User: What surface does this minibinder cover on its target, an SCP domain-containing protein from Rotaria?

Target sequence: MTQTNIDRANYCAAPLTIDPNVTAIARNYAQYMCSTQNFSHSGNTYQGKPLGENLYYTWSSVPININTINGADPVTFWYNEYVYYNFSSPGFSYSAGHFTQLVWQATTVFGIAICCTPDSTACYVVANYYPAGNYLNQFAQNVLQPPCSG

Starting binder: MNEEIQAVLELFRKMYKKAIKEGKSHKEVQREMEKMREAVEKKNPELGYIMAQAINMVIEFEGEQ

Advisor: It covers a surface rich in aromatic side chains: a strand bearing Y57 and W59, a helix bearing F77 and Y84, and loops bearing F39, H41 and Y94. The binder meets it mainly with its second and third helices. All structures and binding effects here are model predictions, not experimental findings.

User: The binder's E34, in helix 2, lies against the target's Y57 and W59. What does E34S do?

Advisor: It brings a predicted gain, and this candidate becomes the template. S34 touches only W59, and the binder's E60 loses contact with the target's L55. Contacts alone don't explain the gain, but a small, neutral side chain may sit more easily beside these rings than a charged one.

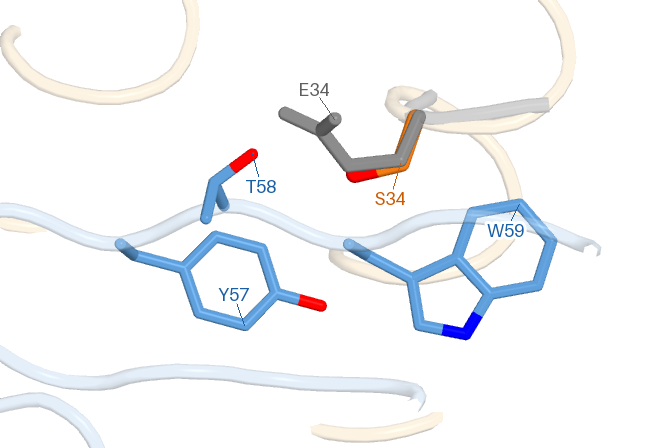
E34S beside the target's Y57, T58 and W59, with the old side chain gray, the new one orange and target residues blue. Only one of the repeated predictions is pictured each time, with dashes for its possible hydrogen bonds; the description keeps to bonds found in a majority of the models.

User: In helix 3, the binder's F61 rests on the target's Y94. How does F61Y fare?

Advisor: The prediction is essentially unchanged, so the template stays. Y61 keeps the Y94 contact, and its added hydroxyl finds no hydrogen-bond partner on the target.

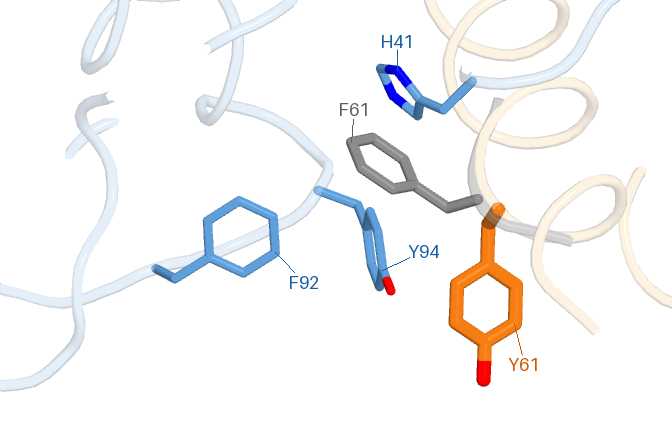
F61Y with the target's H41, F92 and Y94.

User: The binder's I55, also in helix 3, only grazes the target's Y57. What about I55Y?

Advisor: That is a predicted loss. The new ring does lie against Y57, and the binder's E60 and E64 gain hydrogen bonds to the target's backbone at L55 and H41, respectively. However, the binder's Q30 and I59 both lose Y57, so the bulkier residue may be displacing useful neighbors.

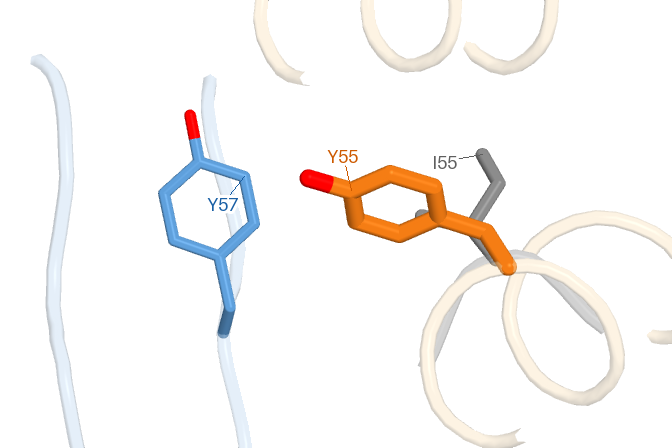
I55Y with the target's Y57.

User: The binder's E38, in helix 2, hydrogen-bonds to the side chain and backbone of the target's S61. What happens with E38T?

Advisor: A predicted loss follows. T38 has no lasting contact with the target, and new contacts elsewhere, such as the binder's R13 against the target's Y94, don't compensate. Threonine is probably too short to reach the loop.

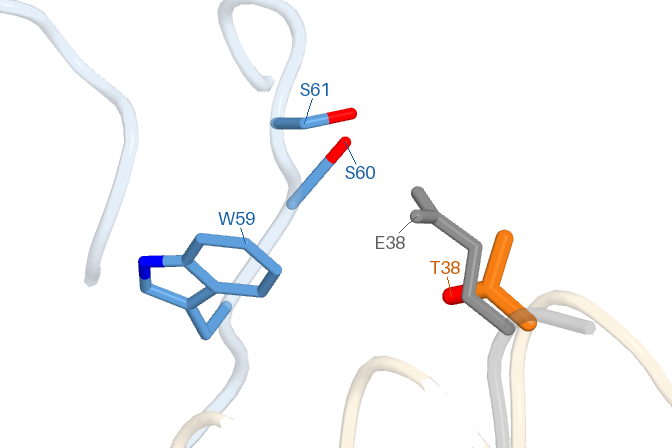
E38T with the target's W59, S60 and S61.

User: Take M1V with Q53I. The binder's N-terminal M1 brushes the target's V83 and Y84, while Q53 in helix 3 contacts F77 and Y84 and hydrogen-bonds to Y84.

Advisor: Together they give a large predicted loss. V1 just skims Y84, and I53 keeps F77 but loses Y84 altogether. Isoleucine's side chain cannot hydrogen-bond, which makes it the likelier cause, though this candidate doesn't separate the substitutions.

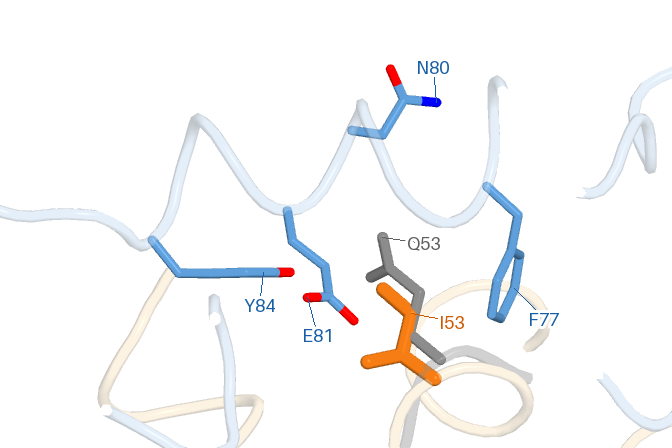
Q53I with the target's F77, N80, E81 and Y84.

User: And Q53H alone, replacing that same link to the target's F77 and Y84?

Advisor: Again the predicted loss is large. H53 also holds F77 and lets go of Y84. Being polar is apparently not enough: glutamine's reach and flexibility seem to place its amide where Y84 can use it.

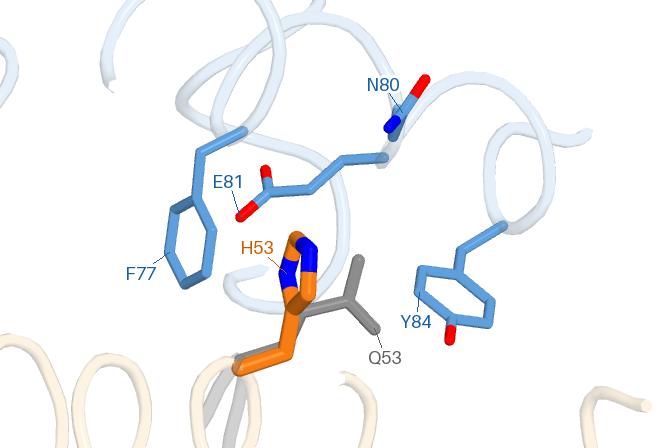
Q53H with the target's F77, N80, E81 and Y84.

User: In the template, the binder's N2 at the start of helix 1 touches the target's Y84. Does N2T matter?

Advisor: It makes no appreciable predicted difference and isn't carried forward. T2 has only glancing contact with V83 and Y84, which suggests that this edge position contributes little.

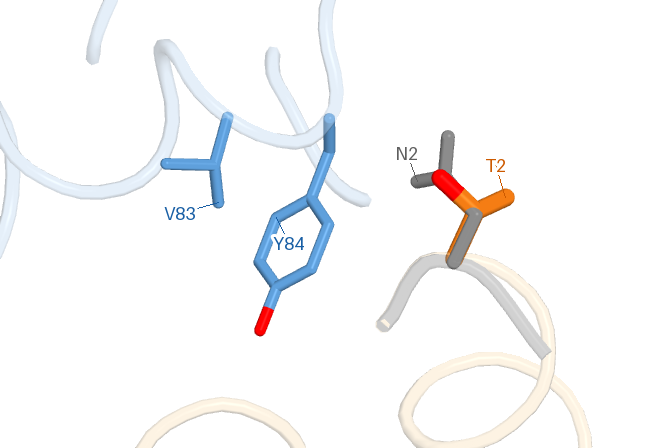
N2T with the target's V83 and Y84.

User: What about N56W with E60F, both in helix 3? The binder's N56 hydrogen-bonds to the backbone of the target's Y57 and touches F77. E60 lies against F39, H41 and H98, with a hydrogen bond to H98.

Advisor: The pair produces a large predicted loss. The binder can no longer be placed reliably, so there are no new contacts to describe. Large aromatic groups may crowd the site while removing polar anchors, but the blame can't be divided from this candidate.

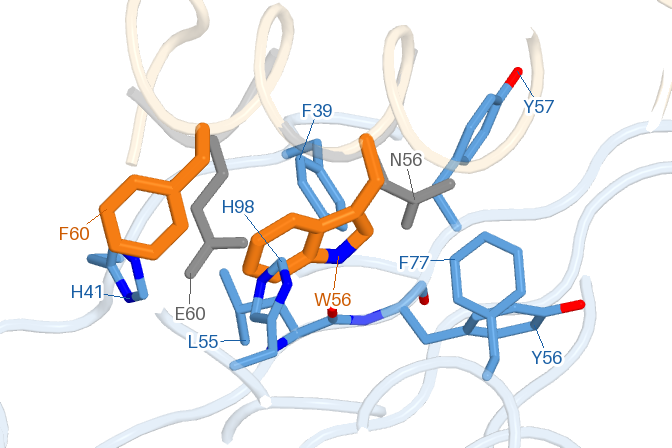
N56W and E60F, laid onto the earlier design's pose, with the target's F39, H41, L55, Y56, Y57, F77 and H98.

User: How do E38D and M57Q do together? The binder's E38 bonds to the target's S61, and M57 in helix 3 lies against E81, Y84, Y94 and S95.

Advisor: They come out as a large predicted loss. D38 keeps a hydrogen bond to the S61 side chain but loses the one to its backbone. Q57 gives up Y84, retains Y94 and S95, and hydrogen-bonds to E81 and the S95 backbone. Aspartate's shorter reach, the cost of burying an amide, or both could be responsible.

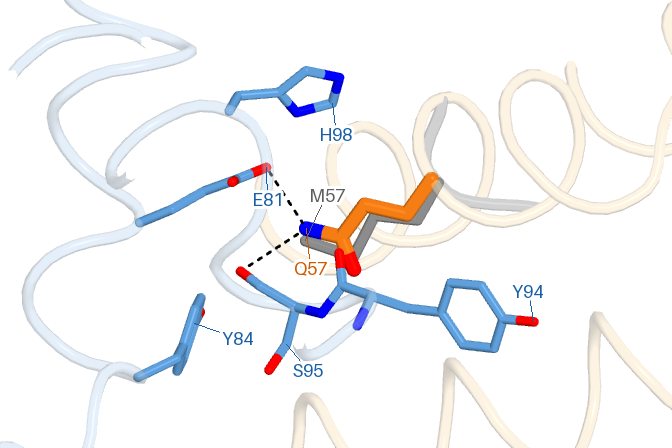
M57Q with the target's E81, Y84, Y94, S95 and H98.

User: The binder's I5, in helix 1, leans on the target's Y84. What is the effect of I5V?

Advisor: The result is a predicted loss. V5 still touches Y84, so the contacts offer no clear explanation. With one carbon fewer, valine may cover the ring less fully.

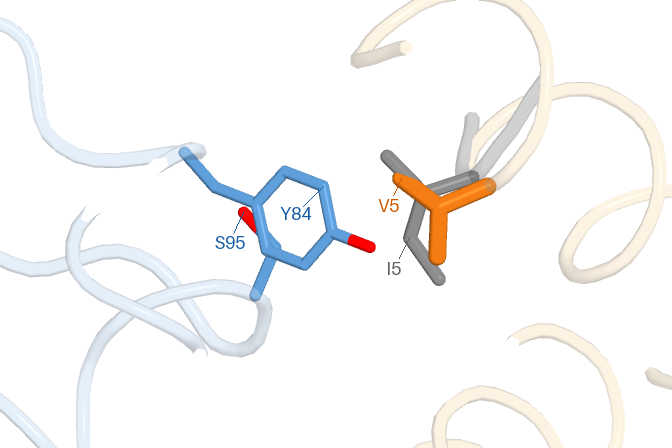
I5V with the target's Y84 and S95.

User: What if the binder's M57, against the target's E81, Y84, Y94 and S95, is changed alone, as M57I?

Advisor: This yields a predicted gain and becomes the template, with S34 retained. I57 touches only Y94 and S95, so the gain isn't explained by wider contact. A compact, less flexible hydrophobic side chain may simply fit this spot better.

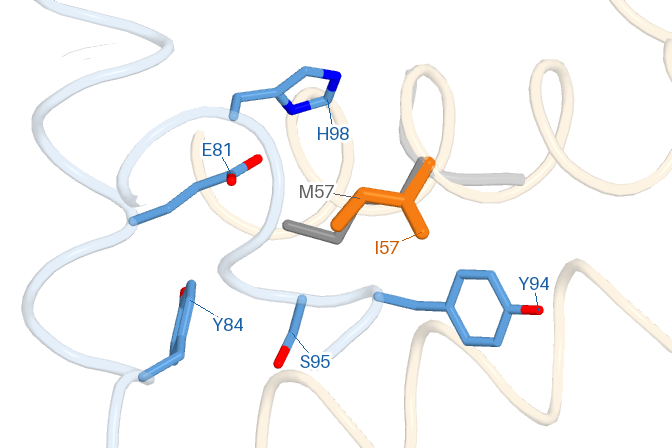
M57I with the target's E81, Y84, Y94, S95 and H98.

User: And N56W by itself, where the binder's asparagine bonds to the target's Y57 backbone and touches F77?

Advisor: It causes a large predicted loss, again leaving the binder without a dependable placement. Tryptophan is thus disruptive even with E60 intact, probably because it is too bulky to sit against the strand and make asparagine's bond. The effect of E60F alone remains unknown.

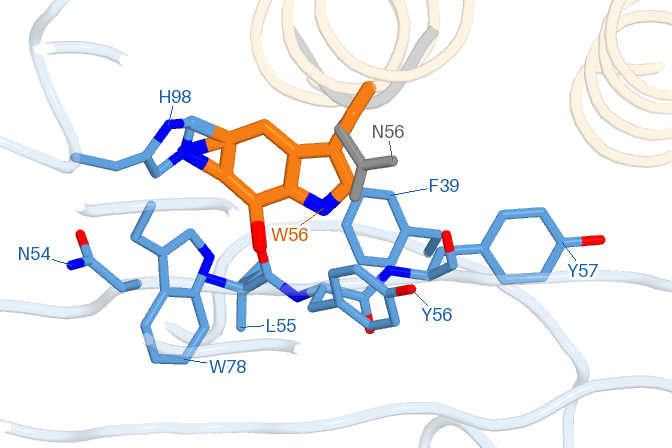
N56W with the target's F39, N54, L55, Y56, Y57, W78 and H98.

User: The binder's K27, in helix 2, touches the target's Q37. What does K27T change?

Advisor: The predicted outcome is about level, and the template keeps K27. T27 scarcely reaches Q37, and the binder's E38 sits less closely against the target's S61. The lysine contact seems dispensable.

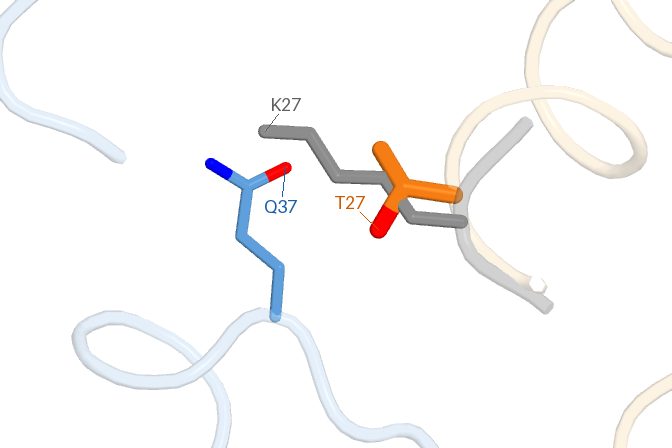
K27T with the target's Q37.

User: Consider A52H with I59L, both in helix 3. The binder's A52 touches the target's F77, and I59 touches F39 and Y57.

Advisor: A predicted gain results, and both substitutions enter the template. H52 keeps F77, reaches Y56 and T58, and hydrogen-bonds to the Y57 backbone, while L59 retains only F39. Elsewhere, the binder's I5 and Q6 engage the target's S95, H26 bonds to the F39 backbone, and N56 loses F77. Histidine plausibly fills space that alanine left empty, but neither substitution can be credited alone.

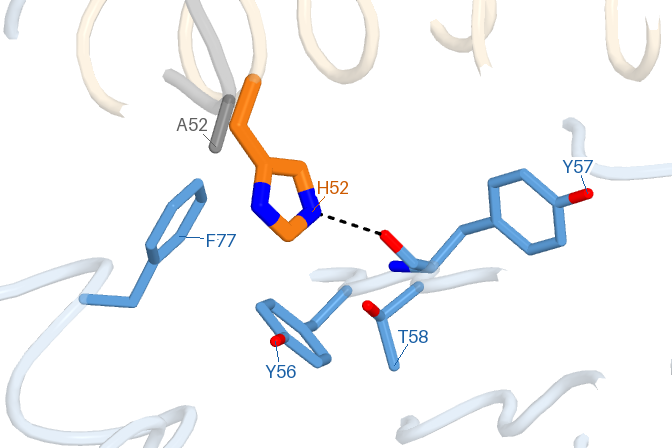
A52H with the target's Y56, Y57, T58 and F77.

User: What about H26Q with F61M? The binder's H26, in helix 2, bonds to the backbone of the target's F39, and F61 now touches H41 as well as Y94.

Advisor: There is little predicted change, so the template stands. Q26 preserves the backbone bond and settles against N38 and F39, while M61 keeps only Y94. The binder's N56 and L59 regain the target's F77 and Y57, respectively, but I5 and Q6 lose S95, and Q30 loses its bond to the F39 backbone. These shifts may roughly cancel.

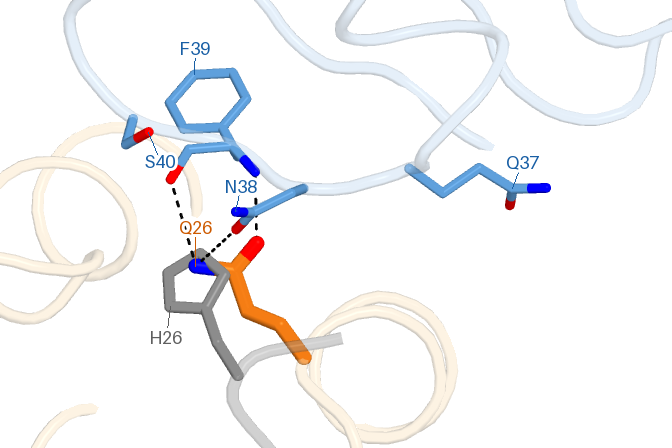
H26Q with the target's Q37, N38, F39 and S40.

User: And L9K with F61M? The binder's L9, in helix 1, rests on the target's S95, and F61 on H41 and Y94.

Advisor: This candidate is predicted to be on a par with the template and isn't adopted. K9 hydrogen-bonds to S95, and M61 again keeps Y94 alone. The binder's E64 gains a hydrogen bond to Y94, while I5 loses S95. Both positions appear tolerant, although opposing effects could be hidden in the pair.

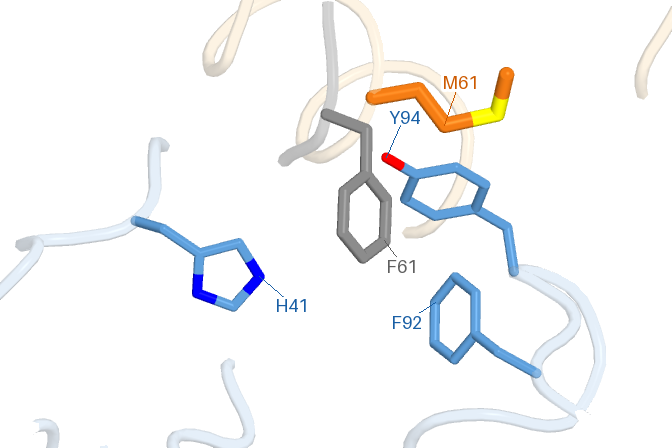
F61M with the target's H41, F92 and Y94.

User: Which design comes out best overall?

Advisor: The template carrying E34S, A52H, M57I and I59L. It shows a large predicted gain over the starting binder, with a confidently modelled interface.

Final binder: MNEEIQAVLELFRKMYKKAIKEGKSHKEVQREMSKMREAVEKKNPELGYIMHQAINIVLEFEGEQ

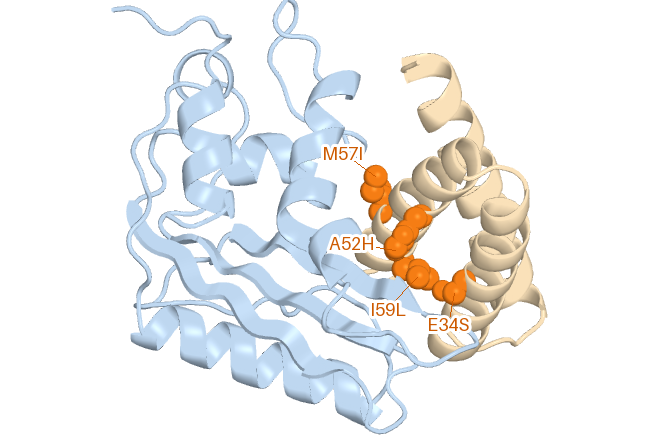
The final complex, with the target pale blue, the binder pale orange and the side chains that differ from the start as orange spheres.

User: So what does this target want from a binder?

Advisor: The predictions favor a helix 3 that sets well-fitted polar groups among the target's aromatic rings. The binder's Q53 bonds to Y84, N56 to the Y57 backbone, and E60 to H41 and H98, though E60 is never varied alone. Compact, hydrophobic I57 suits Y94 and S95, and H52 with L59 is favored as a pair, facing the strand and F39.

In the binder's helix 2, the predictions favor small S34 beside the target's W59 and long E38 reaching S60 and S61. In helix 1, they prefer isoleucine to valine at position 5, against Y84. Binder positions 2, 9, 26, 27 and 61 seem more forgiving of the substitutions tried.

They disfavor large aromatics at binder positions 55 and 56, shortening E38, and giving up Q53's bond to the target's Y84. Fit appears to matter more than added contact, since both S34 and I57 bring predicted gains while touching less of the target.